The target is a DUF1579 domain-containing protein from a Planctomycetota bacterium.

Target sequence: MTDQTAPPMPKPTAEHRLLKDHAGTWKVACKFYMEPGQPPMETNATEKIEMIGEFWTVSRYETSMMGAPFIGAATLGFEPHSGKFVSTWIDSMMPVLCQLSGKQKGDTLTLEGEFFSCMTNSVLKHRTTEKHISKNERIFEMFCVMPDGKELKMMTNHYKRA

Starting minibinder sequence: SFDFDLDELDFDDPEEIEELIEEIEEVVKSLPPDFEKLLGIIKRLNKKGDKMMLRAALFVFQKFANQ

Predicted starting complex, target first:
């Protein structure tokens, strides 16, 4: 039976189907660049990623930083109307909602957003990249764009499926 | 707990920053070893005059030293 008057329900796009590759449990090797030009501080985290329906991932990231727990949560989705991937991040350290959006080109998803940075006590632009290596491996990096336009690498996360 | 007002520090006043670092050195003696690495970073950033990254490192120190 066809419904002649009902609007069509949204269907997943190819971009939504790519999100399924994120689902699962990941071991994360984390590097934080606190001192430019020097080796980063390192820790290990676990990230658990689940689909919410066919359009979204939600993740929980857990690690220990300086002997204390650190917890983060993220969303990732794709908006067909705008043609953009969209993401949010929150964590136990900062009362800041990070919102990012962007596009995938080849094996790399690049997102950008403006949000508060404690470095300058002000809103700065941030850029992230996530390179898909395989279904079991990806590399995430985050950069902060300084007022003079230079980028500083803030972190690298190397994901391997648990 | 270890508390200082990061927004009221004068990063252009080297004596004020050195005094804070001396307080941090004493506190680190009673904290987990990971804080020794962060203290080293704080000292080097101060010596280089990298005020922006120094502010970030001090923020991280304060946040986690109070756990």
């Amino acid at each position: 039976m066809t419904d002649q008057t009902a609007p069509p329900m949204p269907k997943p796009t190819a971009e939504h189907r790519l999100l399924k590759d994120h689902a699962g449990t990941w071991k994360v090797a984390c590097k934080f660049y606190m001192e430019p030009g020097q080796p980063p501080m390192e820790t290990n985290a676990t990230e658990k990623i689940e689909m919410i329906g066919e359009f979204w991932t939600v993740s929980r990231y857990e690690t220990s930083m300086m002997g204390a727990p650190f917890i983060g949560a993220a969303t990732l989705g794709f908006e067909p109307h705008s043609g953009k991937f969209v993401s949010t991040w929150i964590d136990s350290m900062m009362p800041v909602l990070c919102q990012l959006s962007g596009k995938q080109k080849g094996d790399t998803l690049t997102l950008e957003g403006e949000f508060f940075s404690c470095m300058t006590n002000s809103v700065l632009k941030h850029r992230t990249t996530e390179k898909h290596i395989s279904k079991n491996e990806r590399i995430f990096e985050m950069f902060c764009v300084m007022p003079d336009g230079k980028e500083l690498k803030m972190m690298t996360n190397h994901y391997k499926r648990a | 707990s270890f508390d200082f007002d990061l927004d009221e520090l004068d990063f252009d006043d080297p004596e004020e920053i050195e005094e804070l670092i001396e307080e941090i050195e004493e506190v680190v003696k009673s904290l987990p070893p990971d804080f020794e690495k962060l203290l080293g970073i704080i000292k080097r950033l101060n010596k280089k005059g990298d005020k922006m990254m120094l502010r970030a490192a001090l923020f991280v120190f304060q946040k986690f030293a109070n756990q």

All structures and binding outcomes described here are computational predictions, and none has been measured.

## Variant 1: position 59

The first substitution is tyrosine in place of Phe59, a residue of the binder's third helix that lies against the target's Met93, Met94 and Cys118. Compared with the template (the best design so far, here the starting one), it is predicted to preserve affinity. Tyr59 keeps these contacts and adds a hydrogen bond to the Met93 backbone, while the binder's Arg55 settles against target Cys118 and Met119. The new bond may merely repay the cost of taking a hydroxyl out of water. Phe59 stays.

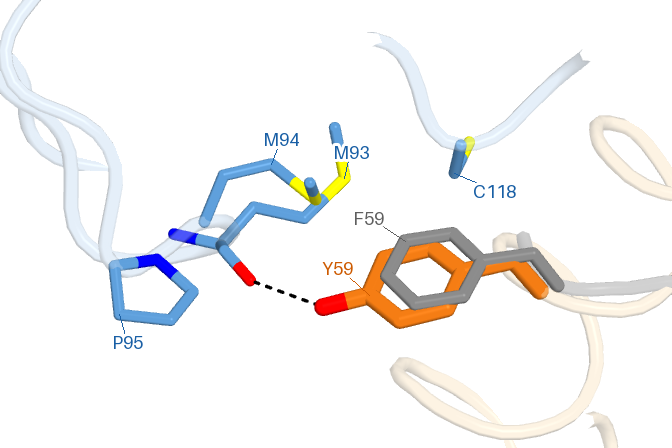
Tyrosine in place of Phe59, with the old side chain in gray, the new in orange, and target residues Met93, Met94 and Cys118 in blue. Here and below, any dashes link polar atoms that lie close in one sampled model; the discussion ignores those that don't recur across predictions.

## Variant 2: position 53

Next comes tryptophan in place of Met53, which touches the target's Met34, Pro36 and Met119 from helix 3. The modelled effect on binding is an improvement. Trp53 retains those partners and also reaches Tyr33, Leu152 and Met154, so its broad ring probably fills a hydrophobic site that methionine only partly covers. This variant becomes the template.

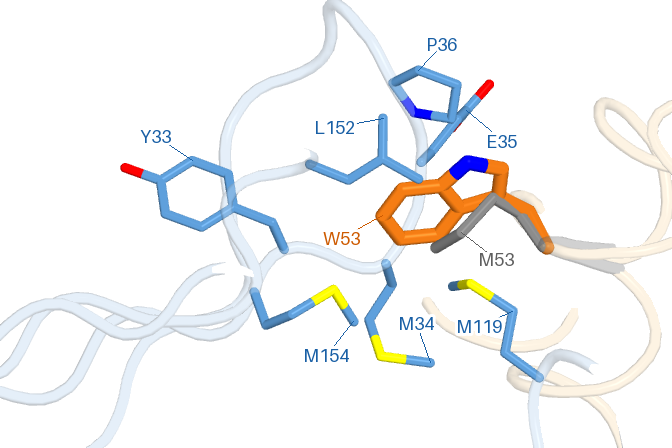
Tryptophan in place of Met53, among target residues Tyr33, Met34, Pro36, Met119, Leu152 and Met154.

## Variant 3: position 59

Proline in place of Phe59 removes the ring that meets the target's Met93, Met94 and Cys118. The substitution severely compromises predicted affinity. Pro59 only grazes Cys118, and the binder's Arg55 and Ala56 lose their hold on the target, although its Lys63 gains a hydrogen bond to the target's Ser92 backbone. The lost ring is a likely cause, perhaps compounded by proline straining the helix.

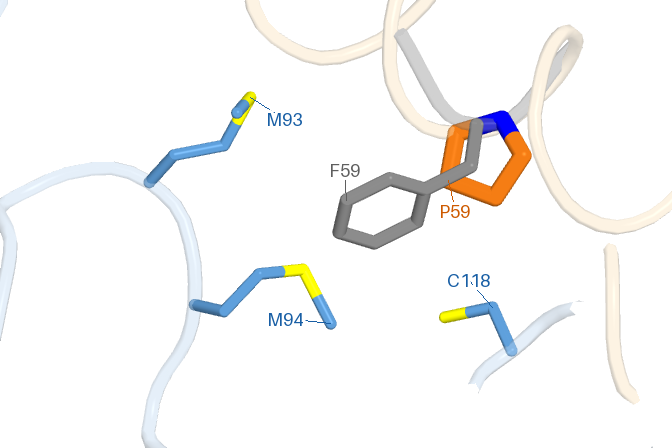
Proline in place of Phe59, beside target residues Met93, Met94 and Cys118.

## Variant 4: position 59

Tyrosine in place of Phe59 is now tested alongside Trp53, again at the patch formed by the target's Met93, Met94 and Cys118. Against the template, it is predicted to leave binding essentially unchanged. Tyr59 hydrogen-bonds to the Met93 backbone but now rests only on Met94 and Cys118. The two aromatic residues appear interchangeable, and phenylalanine is retained.

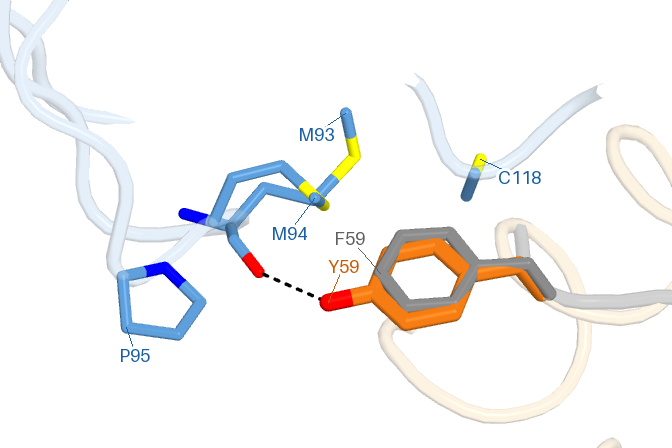
Tyrosine in place of Phe59, near target residues Met93, Met94 and Cys118.

## Variant 5: position 38

Serine in place of Leu38 alters a residue of helix 2 that leans on the target's Met66. Compared with the template, it is predicted to reduce affinity greatly. Ser38 hardly reaches Met66. A small polar side chain presumably cannot supply the nonpolar surface that leucine offers to the methionine.

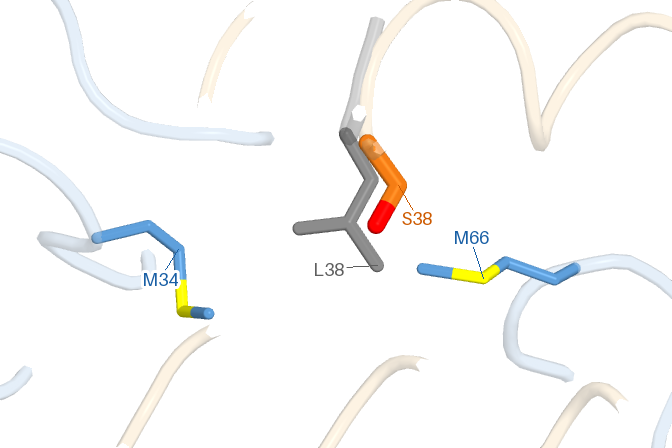
Serine in place of Leu38, with target residues Met34 and Met66.

## Variant 6: position 56

This variant has proline in place of Ala56, a helix 3 residue touching the target's Met119. The computed effect on binding is essentially nothing. Pro56 keeps the same contact, which may be all that a compact residue needs to do here, though that does not explain why the helix tolerates proline. The template keeps alanine.

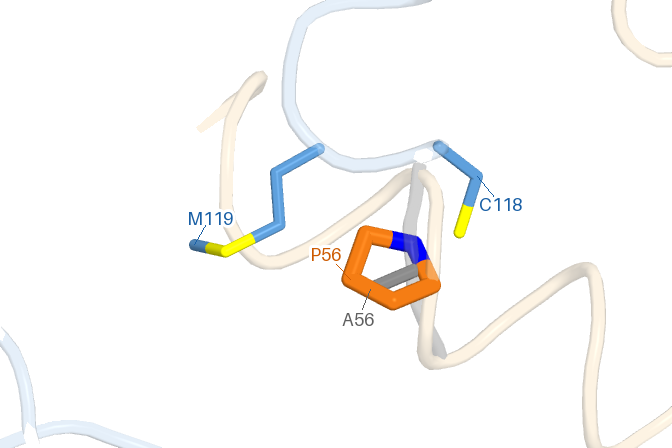
Proline in place of Ala56, next to target residues Cys118 and Met119.

## Variant 7: position 59

Isoleucine in place of Phe59 puts a branched aliphatic group where the ring meets the target's Met93, Met94 and Cys118. The substitution sharply lowers predicted affinity. Ile59 touches Cys118 but neither methionine. Together with the proline and tyrosine results, this suggests that hydrophobicity alone is insufficient and that the site needs the reach and flat face of an aromatic ring.

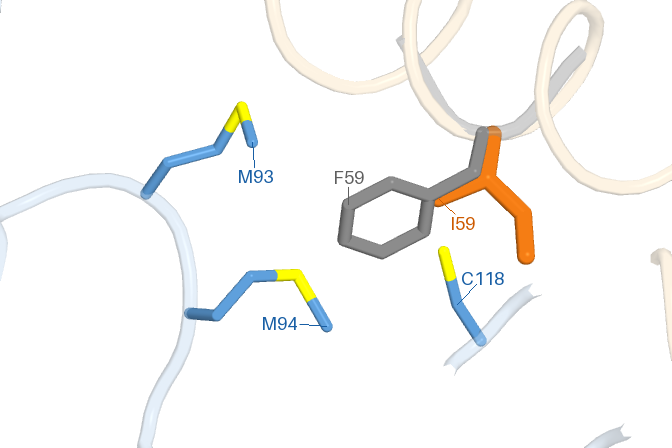
Isoleucine in place of Phe59, facing target residues Met93, Met94 and Cys118.

## Variant 8: position 34

Tyrosine in place of Asp34 changes a helix 2 residue lying against the target's Met66. Against the template, it is predicted to make a much poorer binder. Tyr34 still touches Met66, so the contacts do not explain the loss. The ring may be too bulky, or the negative charge may matter.

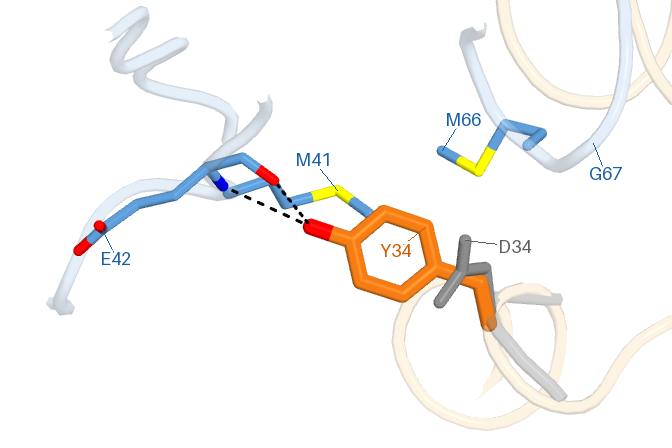
Tyrosine in place of Asp34, with target residues Met41, Glu42, Met66 and Gly67.

## Variant 9: position 45

Phenylalanine in place of Leu45 enlarges a helix 2 side chain that contacts the target's Glu35. Relative to the template, it is predicted to weaken binding substantially. Phe45 still meets Glu35, but the binder's Ile41 loses target Met41, and Trp53 loses target Tyr33 and Met154. The larger ring probably shifts the fit and displaces useful neighbors.

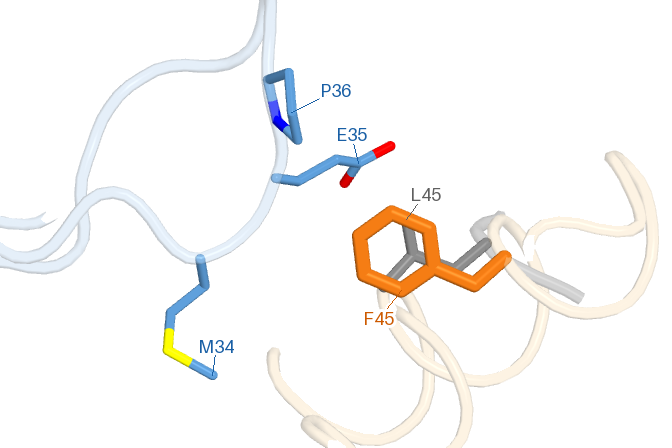
Phenylalanine in place of Leu45, beside target residues Met34, Glu35 and Pro36.

## Variant 10: position 55

Here the substitution is tyrosine in place of Arg55, which hydrogen-bonds from helix 3 to the backbone of the target's Cys118 and rests against Asn121. The modelled effect is to reduce binding. Tyr55 loses the hydrogen bond and merely brushes Cys118, Met119 and Asn121. Arginine's long, flexible side chain seems better able to bring a donor to the backbone.

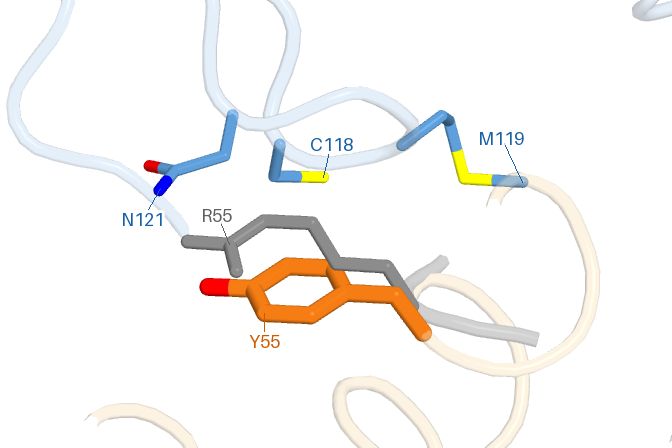
Tyrosine in place of Arg55, near target residues Cys118, Met119 and Asn121.

## Variant 11: position 34

Glutamate in place of Asp34 lengthens the acidic side chain beside the target's Met66. The substitution spares predicted affinity, and Glu34 maintains the contact. Since tyrosine also touches Met66 yet fares badly, the position may prefer an acidic or less bulky residue. Asp34 remains in the template.

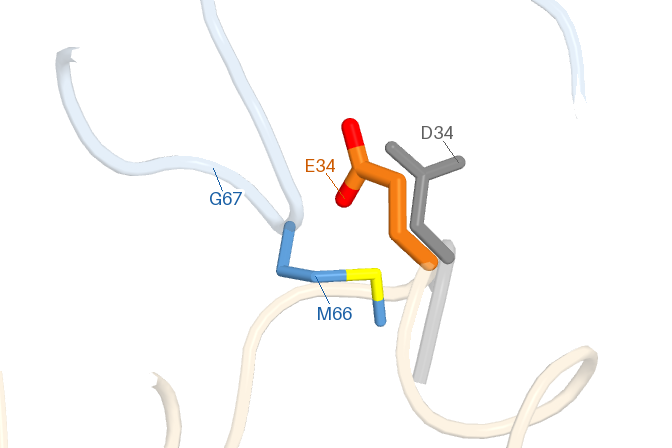
Glutamate in place of Asp34, next to target residues Met66 and Gly67.

## Variant 12: position 52

Leucine in place of Met52 changes a helix 3 residue that touches the target's Met119, Thr120 and Met146. Against the template, the binder is expected to perform about equally. Leu52 gives up Thr120 but keeps both methionines, which suggests that these nonpolar contacts are the ones that count. Met52 is kept.

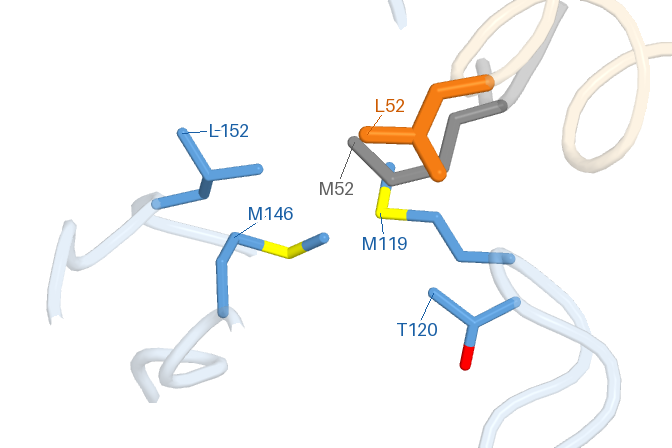
Leucine in place of Met52, among target residues Met119, Thr120, Met146 and Leu152.

## Variant 13: position 35

Aspartate in place of Phe35 introduces a charge where helix 2 presents a ring to the target's Met66. Compared with the template, it is predicted to reduce affinity. Asp35 still touches Met66, and the binder's Phe64 gains contact with target Phe70. A carboxylate is nevertheless likely to be a poorer partner for methionine than an aromatic ring.

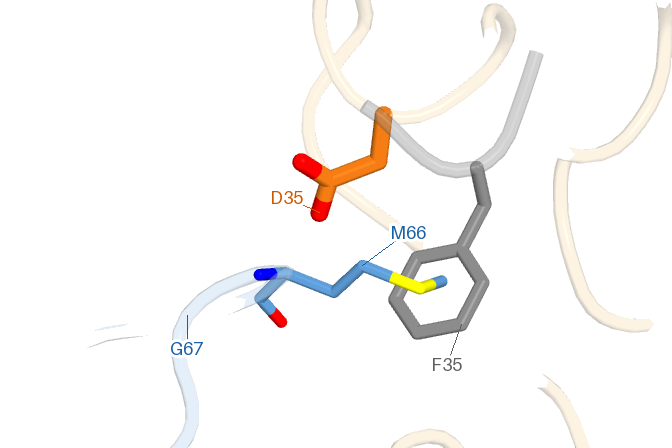
Aspartate in place of Phe35, beside target residues Met66 and Gly67.

## Variant 14: position 64

The next variant has methionine in place of Phe64, which sits late in helix 3 against the target's Met65, Met66 and Met93. In the model, binding weakens. Met64 keeps Met65 and Met66 but loses Met93, and the binder's Ala56 parts from target Met119. A rigid ring probably spans this methionine cluster better than a narrow, flexible chain.

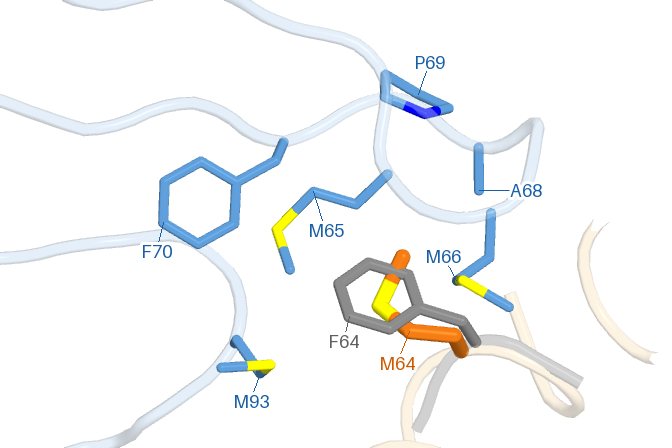
Methionine in place of Phe64, with target residues Met65, Met66, Phe70 and Met93.

## Variant 15: position 53

Glutamate in place of Trp53 removes the ring that covers the target's Tyr33, Met34, Pro36, Met119, Leu152 and Met154. The substitution compromises predicted affinity. Glu53 touches only Pro36, and a new contact between the binder's Met52 and target Pro147 does not compensate. Glutamate, methionine and tryptophan together suggest that this site rewards broad nonpolar coverage.

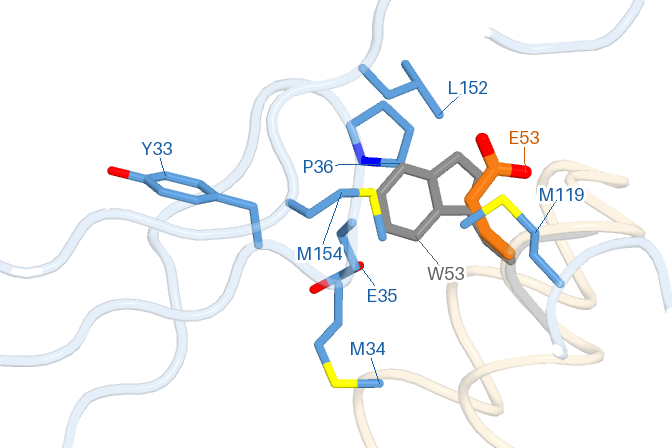
Glutamate in place of Trp53, among target residues Tyr33, Met34, Pro36, Met119, Leu152 and Met154.

## Variant 16: position 44

Tyrosine in place of Arg44 changes a helix 2 residue that forms a salt bridge with the target's Glu35. Against the template, it is predicted to leave a far weaker binder. Tyr44 instead hydrogen-bonds to target Gln38, and the binder's Lys37 bonds to the target's Pro40 backbone. However, the binder's Asp50 now lies near the like-charged Glu35, while Trp53 and Val60 lose target Pro36 and Met34, respectively. The salt bridge probably both offsets Glu35's charge and positions the surrounding loop.

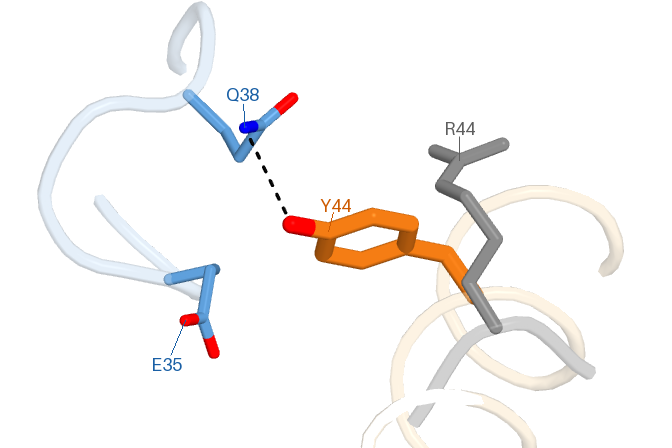
Tyrosine in place of Arg44, with target residues Glu35 and Gln38.

## Variant 17: position 63

Tyrosine in place of Lys63 alters a helix 3 residue that touches the target's Met93 and hydrogen-bonds to its backbone. Compared with the template, it is predicted to enhance affinity. Tyr63 lies against Ser92 and Met93 and hydrogen-bonds to both the backbone and side chain of Ser92. The binder's Arg55 also draws against target Cys118 and Met119. Tyrosine likely suits this spot by pairing a nonpolar face with a well-placed hydroxyl. This variant, carrying Trp53 and Tyr63, becomes the template.

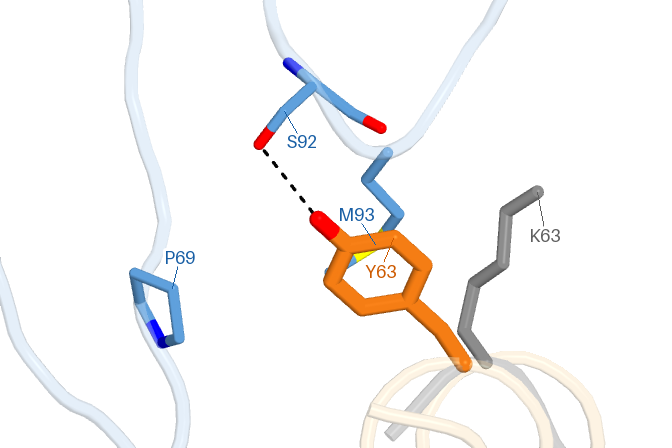
Tyrosine in place of Lys63, beside target residues Pro69, Ser92 and Met93.

## Variant 18: position 57

Leucine in place of Ala57 enlarges a helix 3 residue that only skims the target's Met34. The computed effect is a large loss of binding. Leu57 makes fuller contact with Met34, but the binder's Leu45 loses target Glu35, and Arg55 no longer rests against target Cys118 and Met119. The extra bulk may act as a wedge, gaining a local contact at the expense of the overall fit.

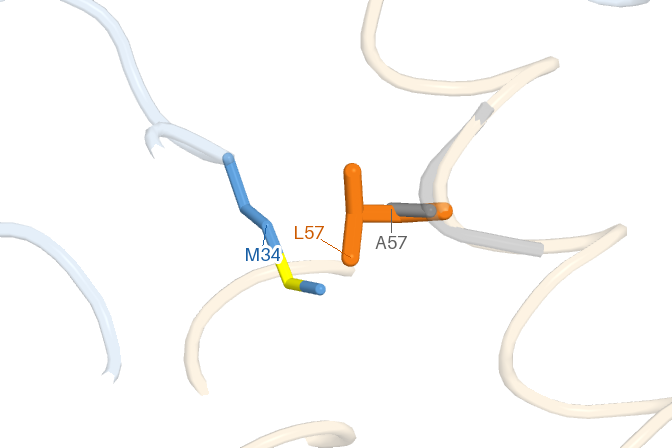
Leucine in place of Ala57, next to target residue Met34.

## Variant 19: position 59

Tyrosine in place of Phe59, whose ring meets the target's Met93, Met94 and Cys118, is now combined with Trp53 and Tyr63. The substitution leaves predicted affinity about the same. Tyr59 keeps these partners and hydrogen-bonds to the Met93 backbone, while the binder's Phe64 loses contact with Met93. Once more the hydroxyl appears to add no net benefit, and Phe59 stays.

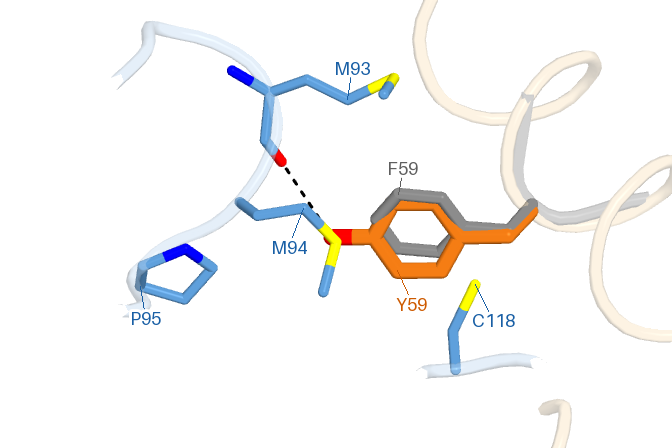
Tyrosine in place of Phe59, against target residues Met93, Met94 and Cys118.

## The resulting design

The best design is variant 17, with tryptophan in place of Met53 and tyrosine in place of Lys63. Its interface is modelled with confidence, and it is predicted to bind far better than the starting design.

Final sequence: SFDFDLDELDFDDPEEIEELIEEIEEVVKSLPPDFEKLLGIIKRLNKKGDKMWLRAALFVFQYFANQ

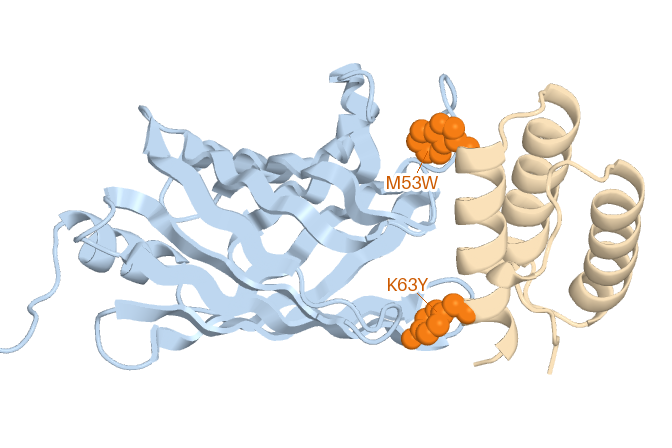
The final complex, with the target in pale blue, the binder in pale orange, and the substituted Trp53 and Tyr63 side chains as orange spheres.

## What the target wants

The predictions favor aromatic side chains on helix 3 against this methionine-rich surface. The binder does best with tryptophan at 53 for the site around target Tyr33, Met34 and Met154, phenylalanine or tyrosine at 59 for the Met93, Met94 and Cys118 patch, tyrosine at 63 for Ser92, and phenylalanine at 64 for Met65, Met66 and Met93. Position 52 accepts methionine or leucine. On helix 2, nonpolar Phe35 and Leu38 are favored against target Met66, with either aspartate or glutamate at 34.

The models also favor keeping two polar anchors: the binder's Arg44, which joins Lys48 in pairing with target Glu35, and Arg55, which bonds to the target's Cys118 backbone.

They argue against small or charged replacements for the hydrophobic residues at 35, 38 and 53, nonaromatic residues at 59 and 64, and tyrosine at 34, 44 or 55. Added bulk is also disfavored at 45 and 57, where it disturbs neighboring contacts. A larger side chain is predicted to help where it reaches new target surface and leaves the rest of the interface in place.